The target is peptidase C15, a pyroglutamyl peptidase I from Cyanobacteriota, and the sequence used may cover just one domain of it. The binder is an antibody Fv.

Target sequence: MTAKILLTSFDTWLPHQKSNSSDDLLAKISQIESLPDSLTFLRKLPVDFQRAPNLAIAEINQLQPDTIICCGMAESRQKLTVESCACCDSDILKTAVNLEPLVADLGATEISHEAGKFVCEALYYAVLKHICDSQIAAKCIFVHVPILTPDNADKIVADFLLVMRRLTLAANK

Starting Fv: VH: QVQLVQSGAEVKKPGASVKVSCKAFGYTFTSHAIHWVRQAPGQGLEWVGWINPKSGKTNYAQKFQGRVTMTRDTSISTAYMELSRLRSDDTAVYYCARFFVYPSGSAIWGQGTMVTVSS VL: DIQMTQSPSSVSASVGDRVTIACRASESIDFSLNWYQQRPGKAPQLLIYAVFFLESGVPSRFSGSGSGTDFTLTINSLQPEDFATYYCQQDRRDPETFGGGTKLEIK

Computed backbone of the complex, before any changes:
Amino acid sequence: MTAKILLTSFDTWLPHQKSNSSDDLLAKISQIESLPDSLTFLRKLPVDFQRAPNLAIAEINQLQPDTIICCGMAESRQKLTVESCACCDSDILKTAVNLEPLVADLGATEISHEAGKFVCEALYYAVLKHICDSQIAAKCIFVHVPILTPDNADKIVADFLLVMRRLTLAANK
Amino acid sequence: QVQLVQSGAEVKKPGASVKVSCKAFGYTFTSHAIHWVRQAPGQGLEWVGWINPKSGKTNYAQKFQGRVTMTRDTSISTAYMELSRLRSDDTAVYYCARFFVYPSGSAIWGQGTMVTVSS
Amino acid sequence: DIQMTQSPSSVSASVGDRVTIACRASESIDFSLNWYQQRPGKAPQLLIYAVFFLESGVPSRFSGSGSGTDFTLTINSLQPEDFATYYCQQDRRDPETFGGGTKLEIK
Repeated sequence: MTAKILLTSFDTWLPHQKSNSSDDLLAKISQIESLPDSLTFLRKLPVDFQRAPNLAIAEINQLQPDTIICCGMAESRQKLTVESCACCDSDILKTAVNLEPLVADLGATEISHEAGKFVCEALYYAVLKHICDSQIAAKCIFVHVPILTPDNADKIVADFLLVMRRLTLAANK
Repeated sequence: QVQLVQSGAEVKKPGASVKVSCKAFGYTFTSHAIHWVRQAPGQGLEWVGWINPKSGKTNYAQKFQGRVTMTRDTSISTAYMELSRLRSDDTAVYYCARFFVYPSGSAIWGQGTMVTVSS
Repeated sequence: DIQMTQSPSSVSASVGDRVTIACRASESIDFSLNWYQQRPGKAPQLLIYAVFFLESGVPSRFSGSGSGTDFTLTINSLQPEDFATYYCQQDRRDPETFGGGTKLEIK
């Protein structure tokens, strides 16, 4: 059974930024030799309210993934945070994924209920809306990635891999 | 043409209520929240609250909680804001607005409704 | 509630000048900061959303910068039609609060 997994990350958008931690994470993931063959990366999405959702939705339509994990940078956070919902104006879309078992016993990972009202949340909302409106049988979560340091990187990578494995096992049931 | 058109100016006595209407044209009324913002003469902008026209859900600034009621009639694409127990310091221009939200596009403000509260 | 403080409260400038307007939030609002222009007797109009992005039809002489708590609106090469009051607004949390405004007068 070969679950198709789509991972996305964002690019930088300000001159002082040397990298985006969401893409730094996906770079580390891509170097792991034991990854599933069905893993597709859509890296360095533009930080643009229209272009990022359009590119992600186009890839979803073409790839038809079973699992979608969108990643963005959270400079002010200390842990990997999995977002429960995305707001657009007064409308709230929740992931269909049960997040409590997904993050259970993870030391560097938490659930967040506020995705931050920027391009990251716009992407998350647009993808959730698209899979619902198009009746696509895919699971989607959004993960905010803290700045990666030598002290936290291994734990963040380990937690992310376990989250990804847990999502894949749920999709295979 | 996308626009929000509000009801006309009102003059009220203290203790009365006022209900301002806001009719949407040129877009799907239920696709965006309607925000209400007021501006007293010579003063800045003050957020009152929003209504989700699809669900009818509302959120009000604490200052107005218990005195403001926001409703809508989706059959005529119209939102309403009712403010009760009016005081002289409620004298303001009241705006309805659709704020910018991806993917739906531009922010749109109504022309404003002057509400004057005087004895 | 998140308090928004603008400075200066007014500024007088000549056509062609570069003008900056500051906005400070009482707590971090990340990038949830918008700028509005209000001409006398008119409804406010959105200029900039999410700190950086120009609303459709807004001239490129307008730009925004900042993050967290400190934000700036810049008008390069001021034009006569830029006479207006400018407001910042946070939309991170309800109530969506506005700054006190900056009145721009053209000499």

Residues are numbered sequentially along each chain, rather than by an antibody convention. The site lies mostly in loops of the target. It includes a hydrophobic patch of Trp13, Leu14, Phe49 and Phe118, the charged residues Glu114 and Lys117, and a stretch made of Cys88, Asp89 and Ser90. At the start, the light chain meets the patch and the charged residues, while the heavy chain covers the stretch and also reaches target Phe49.

All structures and binding effects described here are computed predictions, and none has been measured. Each mutant is made from, and compared with, the parent sequence, meaning the best design up to that point.

Q: What does light-chain Phe52→Gln do?

A: Predicted affinity falls sharply. In the parent sequence, this CDR-L2 ring rests against target Trp13, Leu14 and Phe118. The mutant cannot be placed reliably on the target, so its contacts are unknown, but a polar amide is probably a poor substitute for a ring among these nonpolar side chains. Phe52 stays.

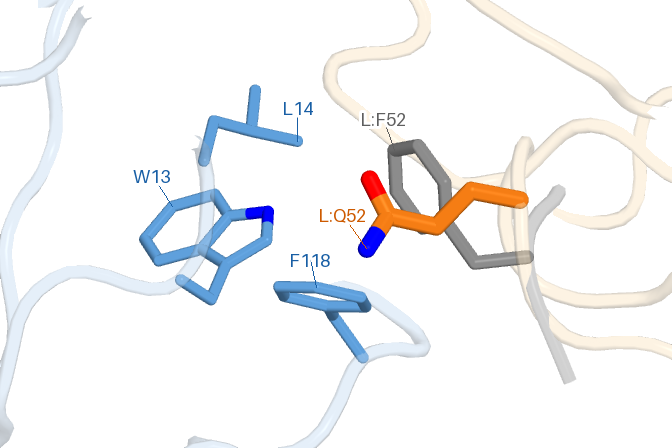
Light-chain Phe52→Gln, with the old side chain in gray, the new one in orange, and target Trp13, Leu14 and Phe118 in blue. Each close-up shows one of several predicted models, with close polar atoms joined by dashes; a bond that most other predictions lack is treated as absent in the text.

Q: How do heavy-chain Asn52→Lys and light-chain Phe31→Ile fare together?

A: The pair is strongly disfavored by the calculation, and neither is kept. Heavy-chain Asn52, in CDR-H2, hydrogen-bonds to target Ser90, while light-chain Phe31, in CDR-L1, lies against target Trp13 and Phe118. No dependable complex emerges for the mutant. Disturbing either the polar bond or the ring packing could be responsible, and this mutant cannot separate them.

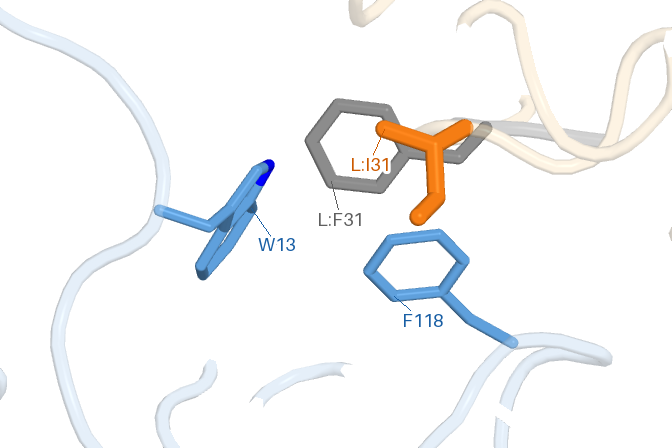
Light-chain Phe31→Ile beside target Trp13 and Phe118, with the mutant laid onto the earlier design's pose.

Q: What follows from light-chain Arg93→Asn?

A: Predicted affinity is lower. Arg93, in CDR-L3, forms a salt bridge with target Glu114. Asparagine is shorter and uncharged, so losing that pairing is the likely cost, although the mutant's position on the target is too uncertain to confirm it. The arginine is retained.

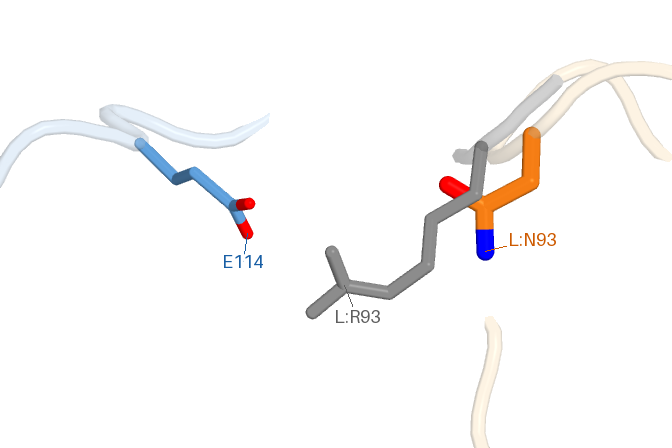
Light-chain Arg93→Asn with target Glu114.

Q: What is the effect of heavy-chain His35→Tyr?

A: It is predicted to weaken binding greatly. His35, in CDR-H1, only grazes target Asp89, and the mutant has no trustworthy bound structure. So slight a contact does not explain so large a loss, though the bigger ring may fit poorly at the base of the loop. The parent sequence is unchanged.

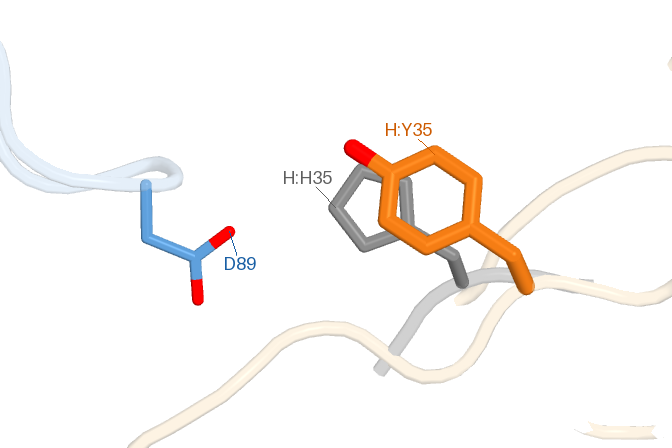
Heavy-chain His35→Tyr with target Asp89.

Q: How does light-chain Phe31→Met compare with the parent sequence?

A: It is far inferior by the score and is dropped. With phenylalanine no longer against target Trp13 and Phe118, the prediction finds no convincing way to dock the Fv. Methionine is hydrophobic but flexible, which suggests that these aromatic neighbors call for a flat ring as well as a nonpolar surface.

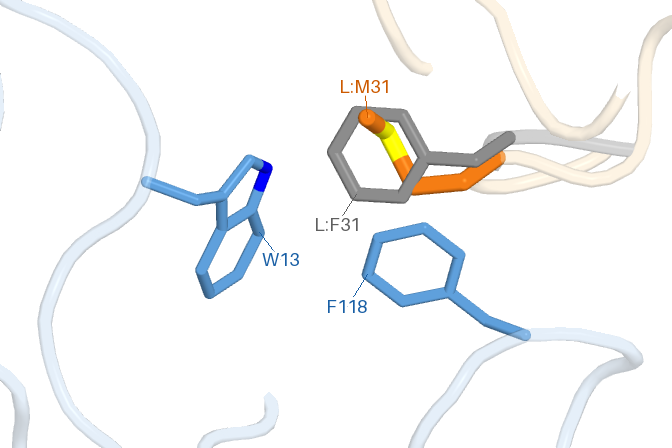
Light-chain Phe31→Met next to target Trp13 and Phe118.

Q: What happens when light-chain Asp30→Glu is combined with light-chain Arg92→Trp?

A: Predicted affinity rises. Position 30, in CDR-L1, has no lasting contact with the target as either acid. Position 92, in CDR-L3, gives up a salt bridge to target Glu114, and the tryptophan instead lies against target Lys117 and hydrogen-bonds to it through the backbone. Elsewhere, heavy-chain Trp50 loses its packing against target Ser90.

A broad indole ring suits the long aliphatic stem of lysine, so the tryptophan is a plausible source of the gain, but neither mutation is tested alone. Both enter the parent sequence.

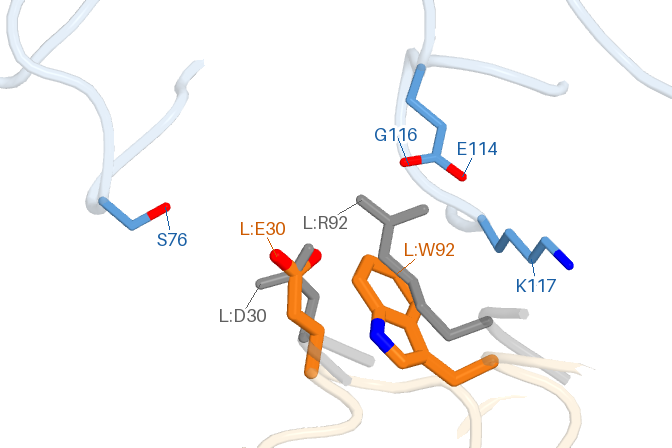
Light-chain Arg92→Trp and Asp30→Glu, with target Ser76, Glu114, Gly116 and Lys117.

Q: What does light-chain Trp92→Tyr do?

A: Predicted affinity is much lower, so Trp92 remains. The tryptophan has both packing and a backbone hydrogen bond with target Lys117, whereas the tyrosine mutant yields no reliable complex. Aromatic character alone seems insufficient. Because the earlier arginine also supports a modelled complex, the reach of the side chain may matter.

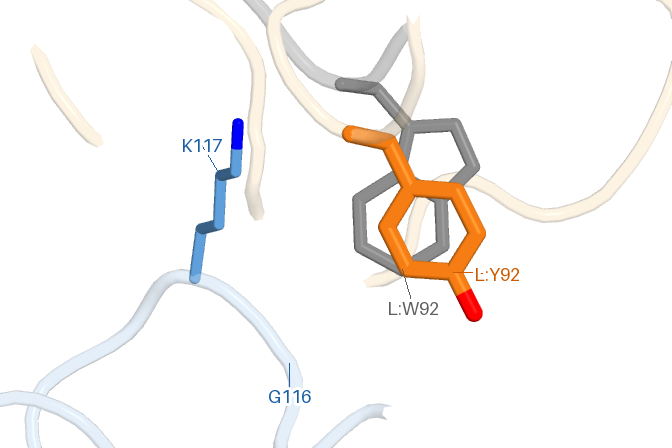
Light-chain Trp92→Tyr near target Gly116 and Lys117.

Q: How does light-chain Phe53→Val fare?

A: The calculation disfavors it heavily. Phe53, in CDR-L2, touches target Asp48, Phe49 and Phe118 in the parent sequence. The mutant's placement is unresolved, but a short, branched valine probably cannot span the target's aromatic rings as phenylalanine does. The mutation is discarded.

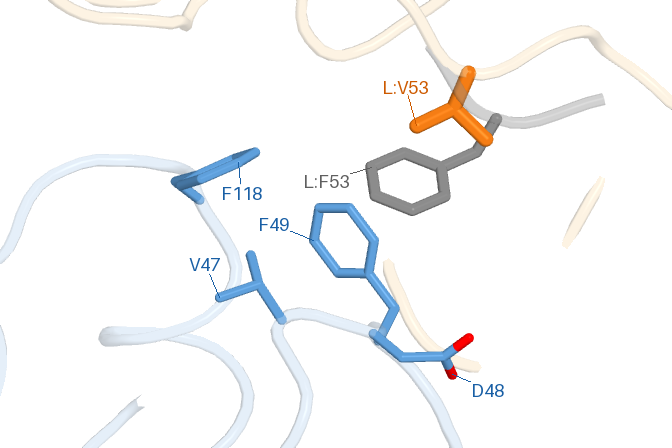
Light-chain Phe53→Val with target Val47, Asp48, Phe49 and Phe118.

Q: What comes of heavy-chain Asn52→Gln?

A: Predicted affinity is about the same. Asparagine both hydrogen-bonds to target Ser90 and sits snugly against it, while glutamine keeps the bond without the packing. An amide of either length appears able to serve this polar contact. With no clear gain, the parent sequence keeps Asn52.

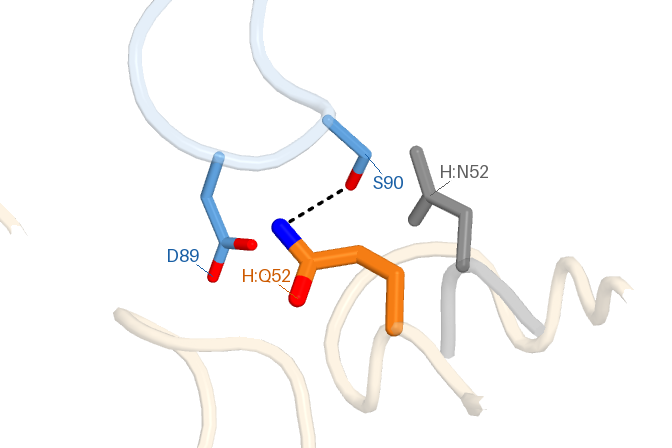
Heavy-chain Asn52→Gln beside target Asp89 and Ser90.

Q: What is the effect of light-chain Ala50→Met?

A: Predicted affinity falls steeply. The small CDR-L2 alanine is tucked against target Phe49 and Phe118, and the mutant settles into no credible bound arrangement. There is probably too little room for methionine, even though its chemistry matches the patch. Ala50 is kept.

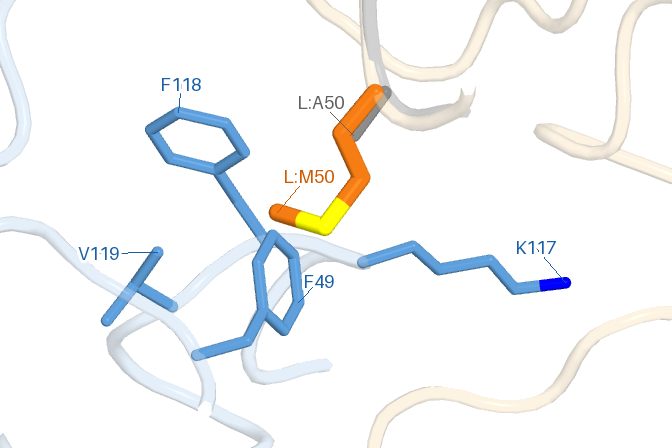
Light-chain Ala50→Met with target Phe49, Lys117, Phe118 and Val119, the mutant being laid onto the earlier design's pose.

Q: What follows from heavy-chain Val101→Pro?

A: It is predicted to strengthen binding greatly. The CDR-H3 valine rests against target Cys88 and Asp89, whereas proline makes a backbone hydrogen bond to target Gln50. Other heavy-chain residues gain contacts too: His35 hydrogen-bonds to target Asp89, Phe100 leans on that same aspartate, and Trp50 again meets target Ser90.

Proline restricts the backbone, so it may hold the loop in a shape that seats its neighbors better. Pro101 joins the parent sequence.

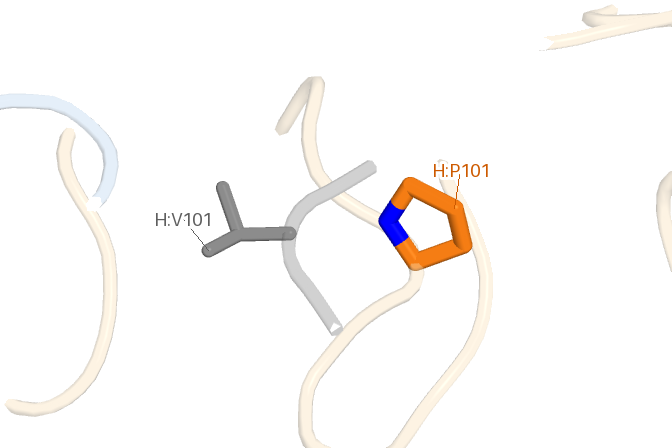
Heavy-chain Val101→Pro, with the old binder laid onto the new pose and no target residue near enough to be drawn.

Q: How does light-chain Glu96→Lys compare with the parent sequence?

A: It is superior by the score and is carried forward. The CDR-L3 glutamate has no consistent target contact, and the lysine sits near target Lys117, where the like charges would ordinarily repel. That contact does not explain the gain. The benefit may be indirect, since light-chain Asp91 gains a backbone hydrogen bond to target Lys117, as seen at the start, and light-chain Arg93 no longer holds its own positive charge close to that residue.

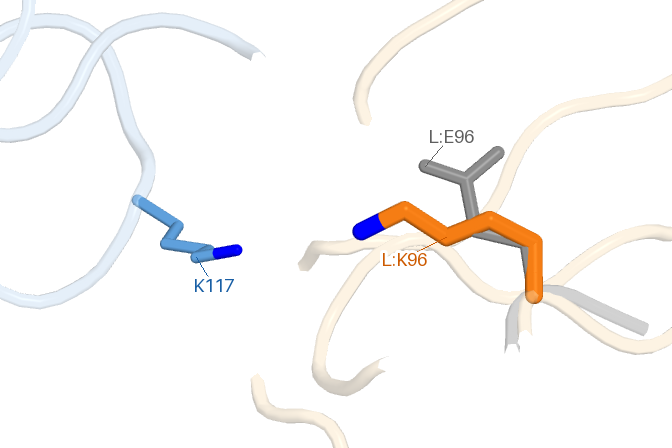
Light-chain Glu96→Lys with target Lys117.

Q: What does heavy-chain Tyr102→Pro do?

A: Predicted affinity falls. The CDR-H3 tyrosine lies against target Phe49 and Cys88, while proline touches target Phe49 and Ala122. The heavy chain also loses the hydrogen bond from Asn52 to the backbone of target Ser90, the packing of Phe100 against target Asp89, and the bond from Pro101 to target Gln50. A second consecutive proline probably bends the loop away from its fit. Tyr102 stays.

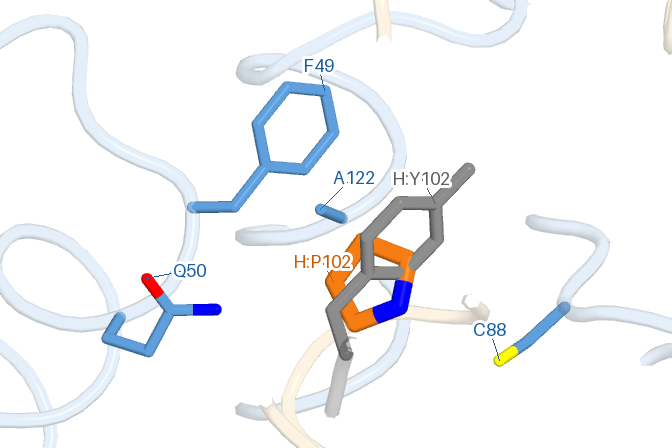
Heavy-chain Tyr102→Pro among target Phe49, Gln50, Cys88 and Ala122.

Q: What happens with light-chain Phe31→Tyr?

A: The calculation shows essentially no preference. Tyrosine meets target Trp13 and Phe118 just as phenylalanine does, and light-chain Phe52 picks up contact with target Trp13. Set beside the methionine mutant and the double mutant containing isoleucine, this suggests that the ring matters and an added hydroxyl is tolerated. The parent sequence retains Phe31.

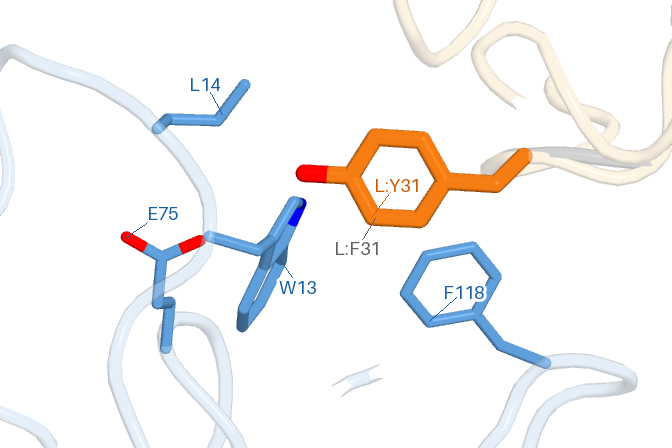
Light-chain Phe31→Tyr with target Trp13, Leu14, Glu75 and Phe118.

Q: How do heavy-chain His32→Tyr and heavy-chain Phe100→Lys fare together?

A: Predicted affinity is far lower, and neither is adopted. Position 32, in CDR-H1, only brushes target Asp89 before and after. In CDR-H3, Phe100 rests on that aspartate, but lysine finds no stable partner despite its opposite charge. Heavy-chain Pro103 gains contact with target Pro53, while heavy-chain Pro101 loses its bond to target Gln50. The changes suggest a disturbed CDR-H3, although the loss cannot be assigned to either mutation alone.

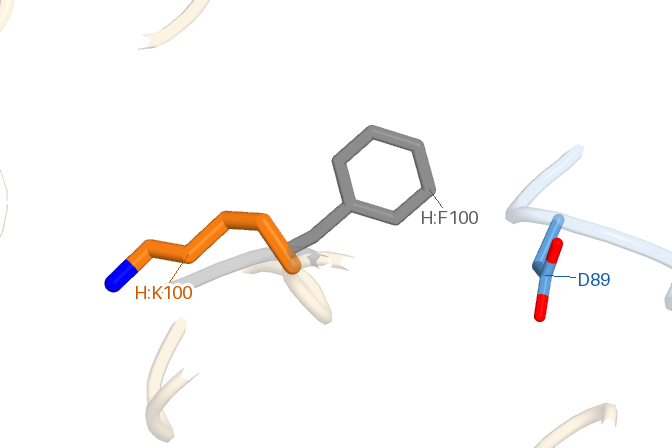
Heavy-chain Phe100→Lys with target Asp89.

Q: What comes of light-chain Phe53→Asp?

A: It is predicted to weaken binding severely. In the current parent sequence the ring lies against target Val47, Phe49 and Phe118, and the mutant cannot be positioned with any certainty. Aspartate would bring a charge to a nonpolar surface. Since uncharged valine also fares badly, losing the large ring is probably the shared problem. Phe53 is retained.

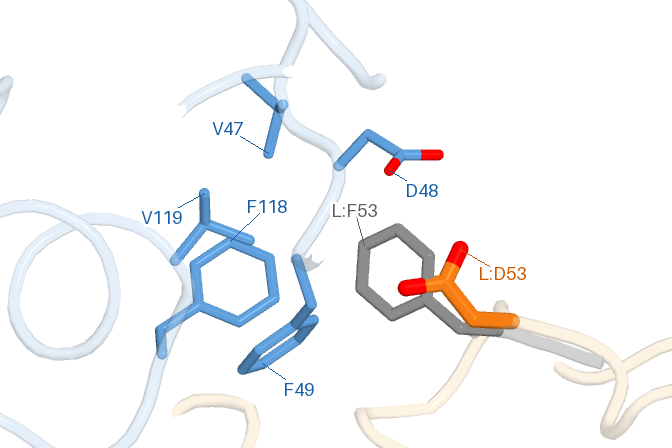
Light-chain Phe53→Asp with target Val47, Asp48, Phe49, Phe118 and Val119.

The best design overall carries heavy-chain Val101→Pro together with light-chain Asp30→Glu, Arg92→Trp and Glu96→Lys. Its predicted affinity is far higher than that of the starting Fv, and its interface is modelled with confidence.

Final Fv: VH: QVQLVQSGAEVKKPGASVKVSCKAFGYTFTSHAIHWVRQAPGQGLEWVGWINPKSGKTNYAQKFQGRVTMTRDTSISTAYMELSRLRSDDTAVYYCARFFPYPSGSAIWGQGTMVTVSS VL: DIQMTQSPSSVSASVGDRVTIACRASESIEFSLNWYQQRPGKAPQLLIYAVFFLESGVPSRFSGSGSGTDFTLTINSLQPEDFATYYCQQDWRDPKTFGGGTKLEIK

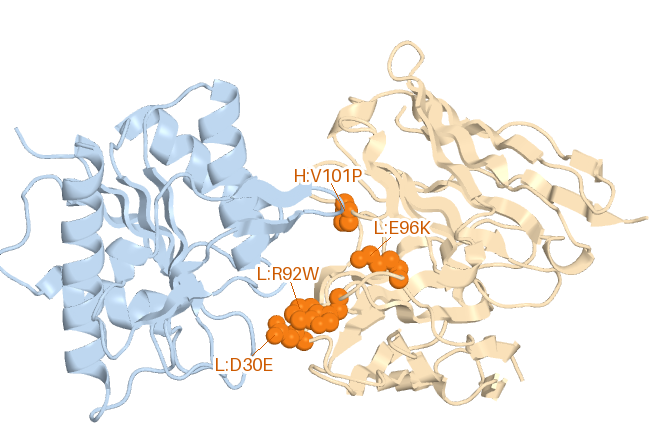
The whole final complex, with the target in pale blue, the binder in pale orange, and side chains that differ from the start as orange spheres.

Against this target, the predictions favor aromatic cover for the hydrophobic patch around Phe49 and Phe118. On the light chain, that means phenylalanine or tyrosine at 31, phenylalanine at 52 and 53, and a small alanine at 50. At the charged part of the site, they favor light-chain Arg93 paired with target Glu114, and light-chain Trp92, introduced alongside Glu30, against target Lys117. Lysine is preferred to glutamate at light-chain 96, possibly through its effect on neighbors.

On the heavy chain, the predictions favor the CDR-H3 run of Phe100, Pro101 and Tyr102, with the rings providing packing and the proline backbone bonding to target Gln50. They also favor hydrogen-bonding partners for target Asp89 and Ser90, supplied by histidine at heavy-chain 35 and asparagine or glutamine at heavy-chain 52.

The calculations argue against replacing the light-chain rings with aliphatic, polar or charged side chains, enlarging light-chain Ala50, removing the charge of light-chain Arg93, placing tyrosine at light-chain 92 or heavy-chain 35, or adding a proline at heavy-chain 102.